# An antibody Fv against a helical phage protein

The target was a phage protein from Cyanophyceae, and the short sequence used here may represent a single domain of it.

Target sequence: MKQATIEALELAYLQLRRLCEDLYSASEIALDNDDFDDAVFLQSQADKLFEEAINLEYIISEQEAQ

The site lay mainly along two helical stretches of the target, Glu10 to Glu28 and Gln43 to Glu62, and continued into the loop residues Gln63 and Glu64. It was an acidic surface, interspersed with aromatic and aliphatic side chains and the basic Arg17. The binder was an antibody Fv, the paired heavy-chain and light-chain variable domains, whose binding loops are called CDRs.

Starting sequences: VH: QVQLVQSGAEVKKPGSSVKVSCKASGGIFRRNVFSWVRQAPGQGLEWMGGIIVMLDIPNYAQKFQGRVTITADESTSTAYMELSSLRSEDTAVYYCARVDPSESGEYEIWGQGTMVTVSS VL: DIQMTQSPSTLSASVGDRVTITCRASRDISFFFAWYQQKPGKAPKLLIYLASILQSGVPSRFSGSGSGTEFTLTISSLQPDDFATYYCQQELVSPPGTFGGGTKVEIK

Residues were numbered sequentially along each chain, without an antibody numbering scheme. All structures and binding effects were predicted by computation, and none was measured in an experiment. Each variant was compared with the parent sequence, meaning the best design at that point.

## CDR-L3 and the heavy-chain loops

The first variant carried light-chain V93L in CDR-L3. The starting antibody could not be placed reliably on the target, so the valine had no assignable partners. Predicted binding was stronger, and the mutation was kept. The leucine rested against target Arg17 and Ile54, while its backbone formed a hydrogen bond with target Glu57. Leucine reaches one carbon farther than valine, which may have let it meet the nonpolar surface there and settle the loop.

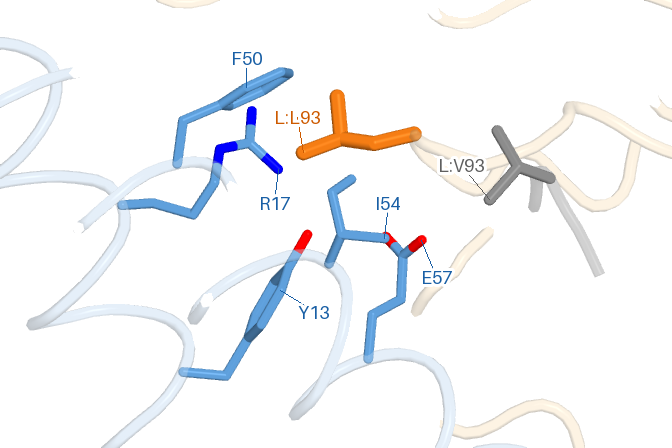
Light-chain V93L, with the earlier binder overlaid on the new pose, showing the old side chain in gray, the new one in orange, and target Tyr13, Arg17, Phe50, Ile54 and Glu57 in blue. Only one of the repeated predictions is pictured each time, with dashes for its possible hydrogen bonds; the text goes by what most predictions agree on, which may be fewer bonds.

Heavy-chain M54L and G105D came together. The methionine, in CDR-H2, had lain against target Asp47 and Phe50, whereas the CDR-H3 glycine had no lasting partner. The pair strengthened predicted binding and entered the parent sequence. The leucine kept the methionine's partners, the aspartate found none, and heavy-chain Arg30 gained contact with target Gln43. A less flexible hydrophobic side chain may have suited the phenylalanine ring, although the effects of the two mutations were not separated.

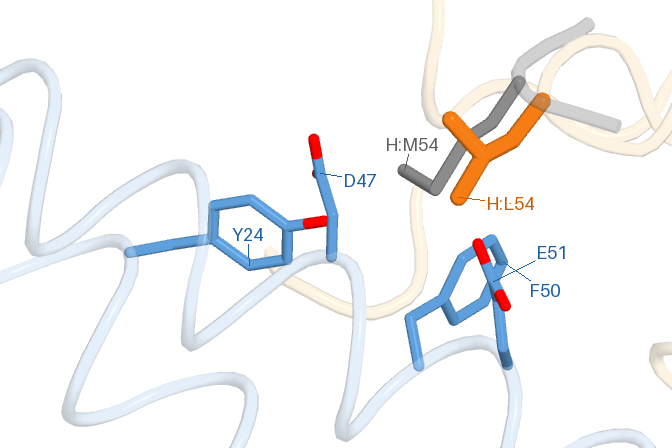
Heavy-chain M54L beside target Tyr24, Asp47, Phe50 and Glu51.

Heavy-chain E103K reversed the charge of a CDR-H3 glutamate that sat near the similarly negative target Glu28. Predicted binding was essentially unchanged, and the parent sequence stayed as it was. The lysine formed a salt bridge with target Glu28, while heavy-chain Arg30 lost its contact with target Gln43. An exposed ion pair often gains little over the same charges in water, which may explain why it brought no net benefit.

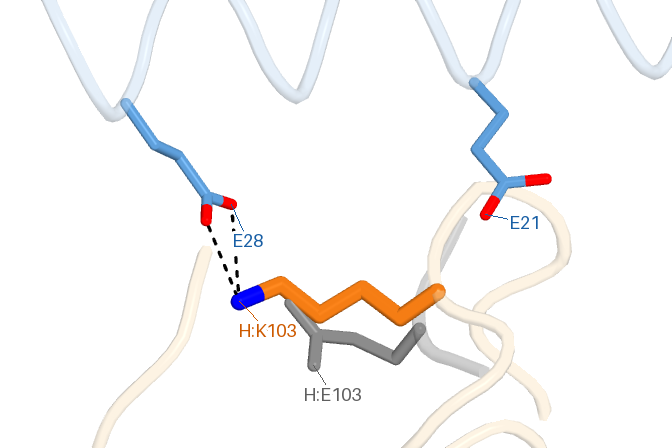
Heavy-chain E103K with target Glu21 and Glu28.

## The target patches around Tyr13 and Phe50

The next variant combined heavy-chain E108D with light-chain F31L. The glutamate had no persistent target contact, while the phenylalanine, in CDR-L1, covered target Glu10, Tyr13 and Leu14. Predicted binding was much weaker, and neither mutation was retained. The complex could no longer be modelled with confidence, so no new contacts could be read. Loss of the ring was a plausible cause, but this variant could not establish it.

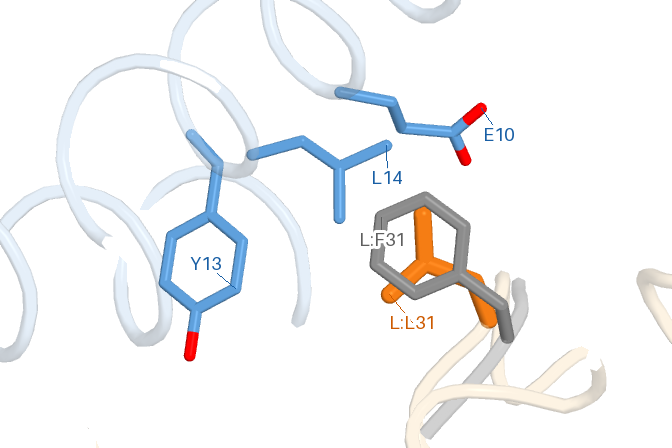
Light-chain F31L, from the variant also carrying heavy-chain E108D, with target Glu10, Tyr13 and Leu14.

Light-chain F31L was then made alone, replacing the same ring over target Glu10, Tyr13 and Leu14. By itself it made predicted binding much weaker, so phenylalanine stayed. The leucine still reached target Glu10 and Leu14 but missed Tyr13. Hydrophobic character was apparently insufficient here, and the patch seemed to favor a broad ring able to meet the tyrosine as well.

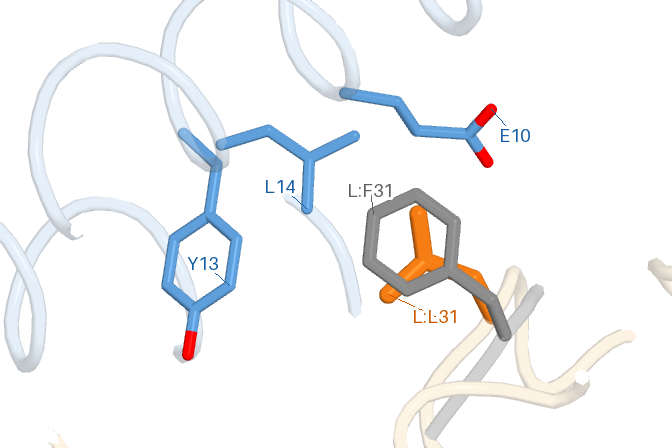
Light-chain F31L as a single mutation, with target Glu10, Tyr13 and Leu14.

In CDR-H3, heavy-chain P101V and S104P removed one proline and introduced another. The original proline had contacted target Phe50, and the serine had only grazed target Glu21. Predicted binding became stronger, and both mutations were carried forward. The valine touched target Arg17 as well as Phe50, while the new proline had no consistent partner in this model. The gain could have come from the valine's wider contact, from a loop shaped differently by the relocated proline, or from both.

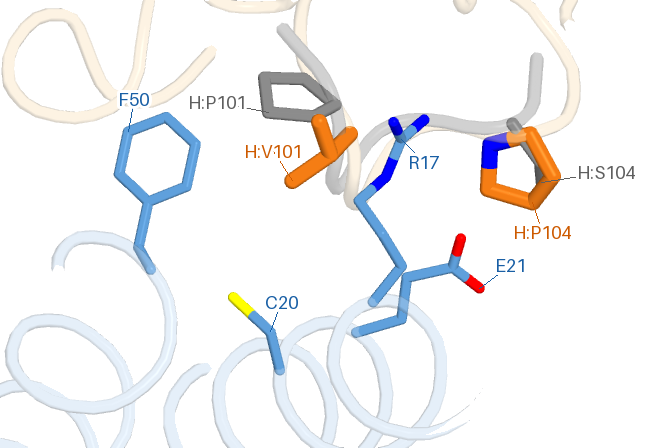
Heavy-chain P101V and S104P with target Arg17, Cys20, Glu21 and Phe50.

Heavy-chain L54H was paired with light-chain F31R. The leucine had rested on target Asp47 and Phe50, and the phenylalanine on target Glu10, Tyr13 and Leu14. The result was much weaker predicted binding, and the variant was discarded. No reliable pose remained. Placing polar side chains at two largely nonpolar contacts probably cost more than any attraction between the arginine and the acidic target could repay, although each mutation's share was unknown.

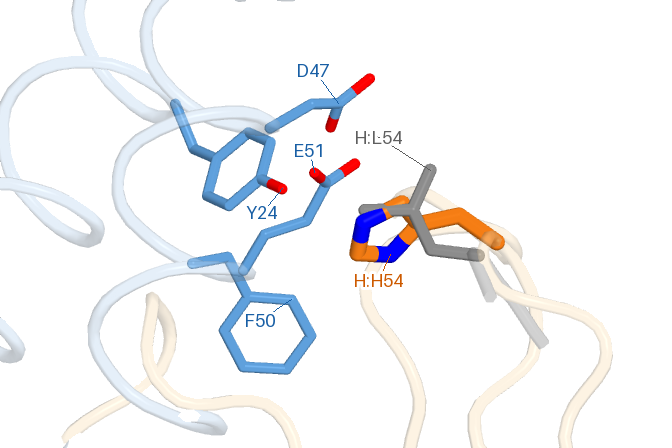
Heavy-chain L54H with target Tyr24, Asp47, Phe50 and Glu51.

## The target's Glu64 loop and the surroundings of Arg17

Light-chain D28E lengthened a CDR-L1 aspartate that lay against target Glu64, with the two negative charges close together. Predicted binding remained about the same, and the aspartate was retained. The glutamate preserved both the contact and the proximity of like charges, so the local chemistry had probably changed too little to matter.

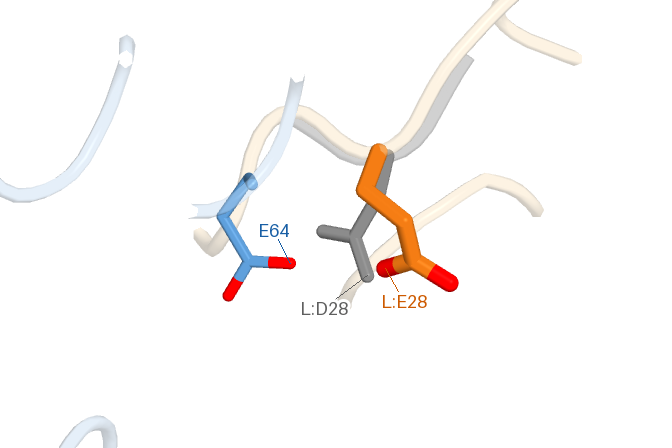
Light-chain D28E next to target Glu64.

Another variant joined heavy-chain Y107L to light-chain L93Y. The CDR-H3 tyrosine had formed a hydrogen bond with target Arg17. The light-chain leucine had touched target Ile54 and Glu57, bonding to the latter through its backbone. Predicted binding proved much weaker, and both mutations were dropped. Heavy-chain Leu107 only brushed target Arg17, and light-chain Tyr93 scarcely met target Glu57. The backbone bond from light-chain Ser94 to target Glu57 also vanished, as did the contacts of heavy-chain Ile28 and Arg30 with target Glu28 and Gln43, respectively. The bulky ring may have displaced CDR-L3, but its effect was entangled with the lost bond to the target arginine.

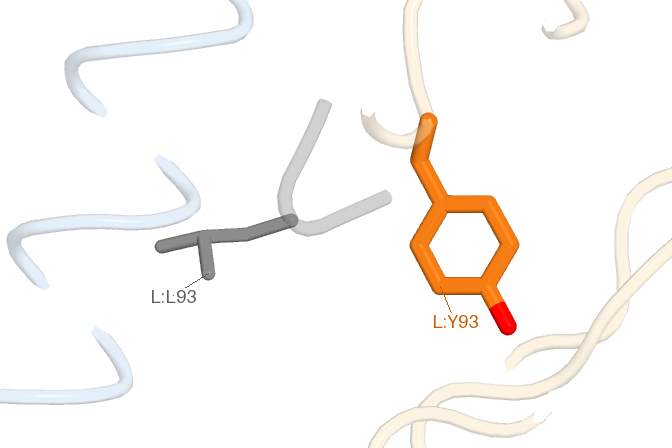
Light-chain L93Y, with the earlier binder overlaid on the new pose and no target residue near enough to be drawn.

Heavy-chain V101W and light-chain R27S replaced a valine that touched target Arg17 and Phe50 and an arginine that touched target Ala65. This combination gave weaker predicted binding and was set aside. The tryptophan kept the valine's partners and added target Cys20 and Ala53, light-chain Leu50 settled against target Arg17, and the new serine skimmed target Glu64. However, heavy-chain Ile28 and Arg30 lost their respective contacts with target Glu28 and Gln43, and heavy-chain Arg31 lost its salt bridge to target Glu28. The large indole may have gained local contact at the expense of CDR-H1, though removal of the light-chain arginine could also have contributed.

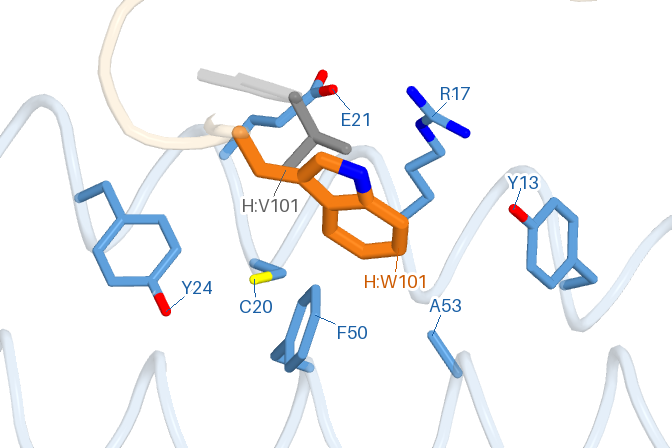
Heavy-chain V101W among target Tyr13, Arg17, Cys20, Glu21, Tyr24, Phe50 and Ala53.

Light-chain D28N neutralized the aspartate lying against target Glu64. There was no appreciable change in predicted binding, and the mutation was not adopted. The asparagine maintained the contact and replaced the like-charge pairing with a hydrogen bond. Since aspartate, glutamate and asparagine fared alike, this position at the rim probably contributed little.

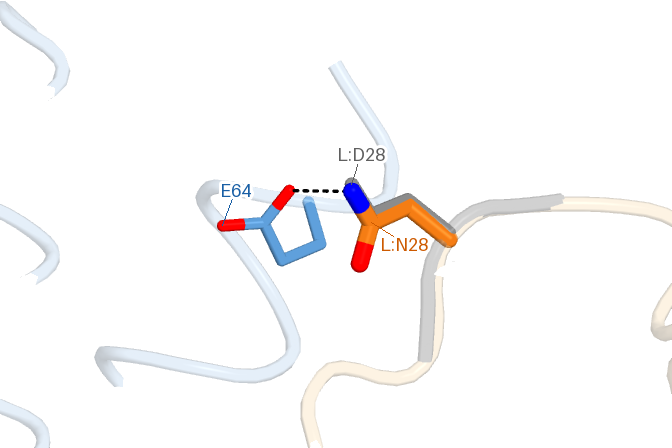
Light-chain D28N next to target Glu64.

Heavy-chain Y107L next appeared with light-chain F31L, replacing the tyrosine bonded to target Arg17 and the phenylalanine over target Glu10, Tyr13 and Leu14. Predicted binding was weaker, and the parent sequence stood. The heavy-chain leucine made only glancing contact with target Arg17, the light-chain leucine again missed target Tyr13, and heavy-chain Ile28 parted from target Glu28. These losses plausibly accounted for the decline, but they did not explain why it was milder than with light-chain F31L alone.

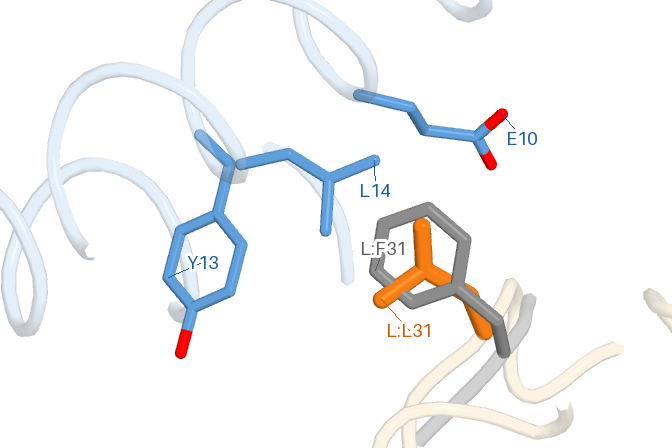
Light-chain F31L, from the variant also carrying heavy-chain Y107L, with target Glu10, Tyr13 and Leu14.

## Along the target helix from Gln43 to Glu62

Heavy-chain L54R was combined with light-chain L50T. The heavy-chain leucine had contacted target Asp47 and Phe50, while the light-chain leucine, in CDR-L2, lay just within reach of target Tyr13, Leu14 and Arg17. Much weaker predicted binding followed, and the variant was rejected. It had no dependable pose from which to read contacts. Arginine could in principle have paired with the target aspartate, but it may have been a poor partner for the neighboring phenylalanine. The threonine's role remained unresolved.

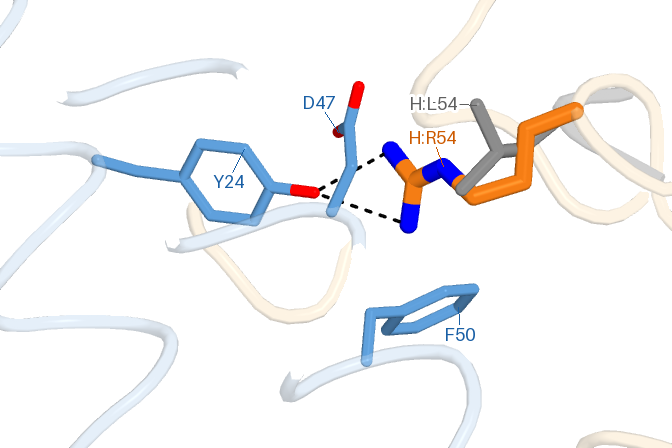
Heavy-chain L54R with target Tyr24, Asp47 and Phe50.

Heavy-chain R30H and light-chain S94R altered contacts toward opposite ends of this helix. The original arginine had touched target Gln43 and formed a salt bridge with target Asp47, and the serine had made a backbone hydrogen bond to target Glu57. Together the mutations weakened predicted binding, and neither was kept. The histidine touched both of the arginine's partners but offered target Asp47 a hydrogen bond in place of the salt bridge. Light-chain Arg94 lay against target Tyr58 and lacked the backbone bond. Either exchange could have been responsible.

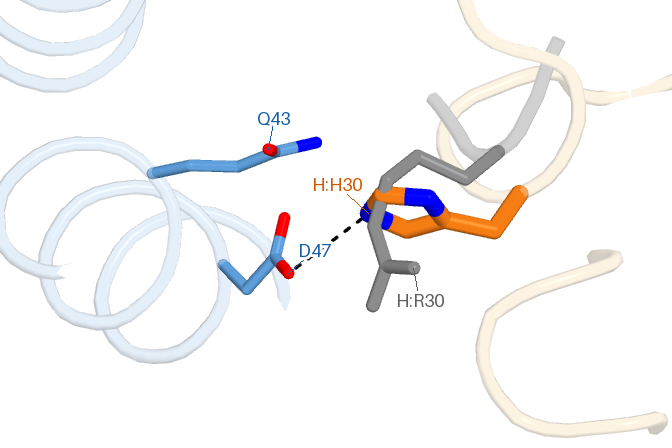
Heavy-chain R30H with target Gln43 and Asp47.

Light-chain S94K changed only the serine whose backbone bonded to target Glu57. Predicted binding came out weaker, so the serine remained. Like arginine before it, the lysine contacted target Tyr58 and lost the backbone bond. This suggested that a long side chain here disturbed the loop's fit against the helix, even when its charge complemented the target's.

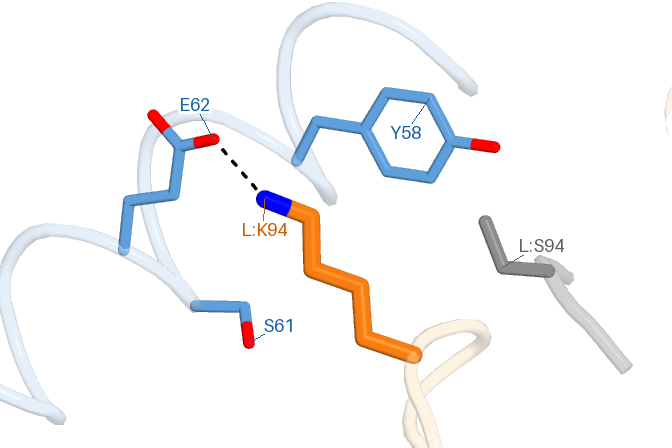
Light-chain S94K, with the earlier binder overlaid on the new pose, near target Tyr58, Ser61 and Glu62.

One position along, light-chain P95K replaced a proline that had no sustained target contact. The variant showed stronger predicted binding and became the parent sequence. The lysine lay along target Tyr58 and Ser61, formed a hydrogen bond with that serine, and made a salt bridge with target Glu62. Light-chain Ser94 gained a hydrogen bond to target Glu57, although light-chain Leu93 no longer packed against that glutamate and heavy-chain Ile28 lost target Glu28. From this position, lysine could apparently use both its hydrocarbon stem and its charged tip while sparing the loop's backbone bonds.

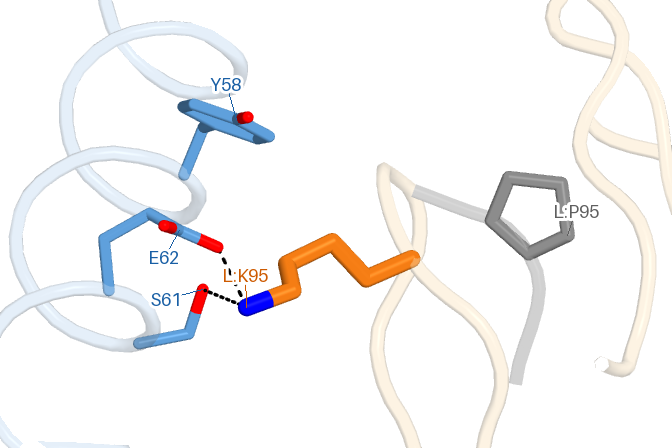
Light-chain P95K, with the earlier binder overlaid on the new pose, near target Tyr58, Ser61 and Glu62.

## CDR-H1, CDR-L2 and CDR-H2

Heavy-chain N32L accompanied light-chain L50F. The CDR-H1 asparagine had no regular target partner, and the CDR-L2 leucine only skirted target Tyr13, Leu14 and Arg17. Predicted binding was stronger with this pair, and both were retained. Light-chain Phe50 rested on target Tyr13 and Leu14, while heavy-chain Leu32 made no stable contact. Nearer the rim, light-chain Arg27 left target Ala65, the charge of light-chain Asp28 was no longer close to target Glu64, and light-chain Lys95 lost its packing against target Ser61. Fuller coverage by the new ring was a likely reason for the gain, but an indirect heavy-chain effect could not be excluded.

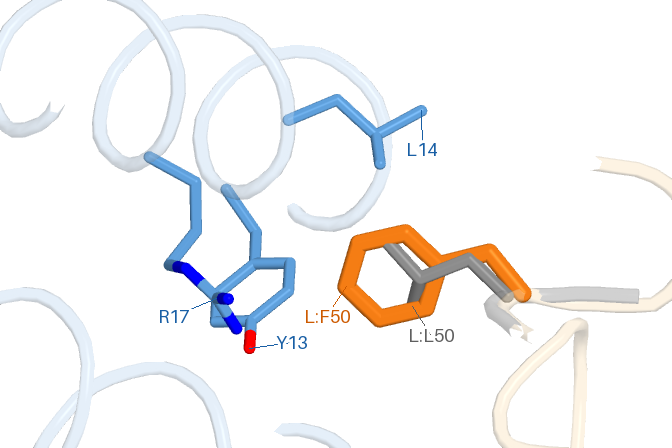
Light-chain L50F with target Tyr13, Leu14 and Arg17.

Heavy-chain L54A shortened the leucine on target Asp47 and Phe50 to a methyl side chain. Predicted binding became much weaker, and leucine was kept. The alanine had no lasting target contact, and heavy-chain Arg30 lost its salt bridge to target Asp47. The light-chain rim interactions lost in the preceding variant returned, including the like-charge pairing. This single mutation indicated that heavy-chain position 54 needed nonpolar bulk, consistent with the earlier variants containing histidine or arginine there.

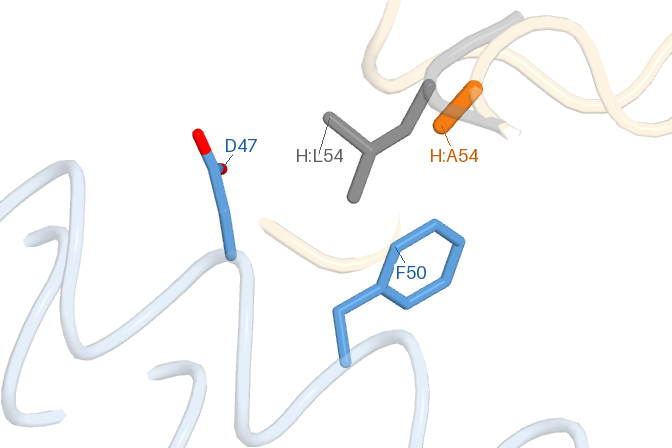
Heavy-chain L54A with target Asp47 and Phe50.

## The assembled interface

The best design carried heavy-chain N32L, M54L, P101V, S104P and G105D, together with light-chain L50F, V93L and P95K. Its predicted binding was much stronger than that of the starting antibody, and its interface was modelled with confidence.

Final sequences: VH: QVQLVQSGAEVKKPGSSVKVSCKASGGIFRRLVFSWVRQAPGQGLEWMGGIIVLLDIPNYAQKFQGRVTITADESTSTAYMELSSLRSEDTAVYYCARVDVSEPDEYEIWGQGTMVTVSS VL: DIQMTQSPSTLSASVGDRVTITCRASRDISFFFAWYQQKPGKAPKLLIYFASILQSGVPSRFSGSGSGTEFTLTISSLQPDDFATYYCQQELLSKPGTFGGGTKVEIK

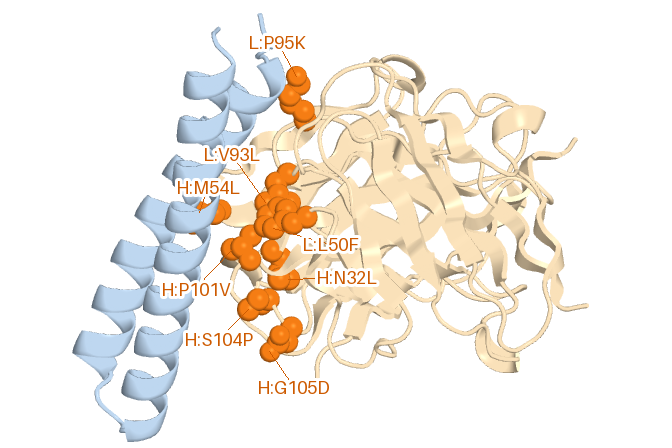
The whole final complex, with the target in pale blue, the binder in pale orange, and side chains that differ from the start as orange spheres.

The predictions favored nonpolar side chains of fitting size on the target's hydrophobic patches. The aromatic light-chain Phe31 and Phe50 covered target Tyr13 and Leu14. Medium-sized aliphatic residues, notably heavy-chain Leu54 and Val101 and light-chain Leu93, met target Phe50 or Ile54, alongside the unvaried heavy-chain Ile52 and Leu55.

The favored polar contacts depended on placement. A small serine at light-chain position 94 preserved hydrogen bonding to target Glu57, while lysine at position 95 reached target Glu62. Heavy-chain Arg30 and Arg31 paired with target Asp47 and Glu28, respectively, and heavy-chain Tyr107 bonded to target Arg17, although these contributions were never isolated.

The predictions most clearly disfavored exchanging the ring at light-chain position 31 for leucine, truncating heavy-chain Leu54, and putting a long basic residue at light-chain position 94. Paired mutations also cautioned against polar residues on the hydrophobic patches and large rings at heavy-chain position 101 or light-chain position 93. Relieving like-charge pairings at heavy-chain position 103 or light-chain position 28 brought no evident gain. In the models, this acidic target favored well-fitted nonpolar contacts, with positive charge added where it could reach a partner and leave the backbone hydrogen bonds intact.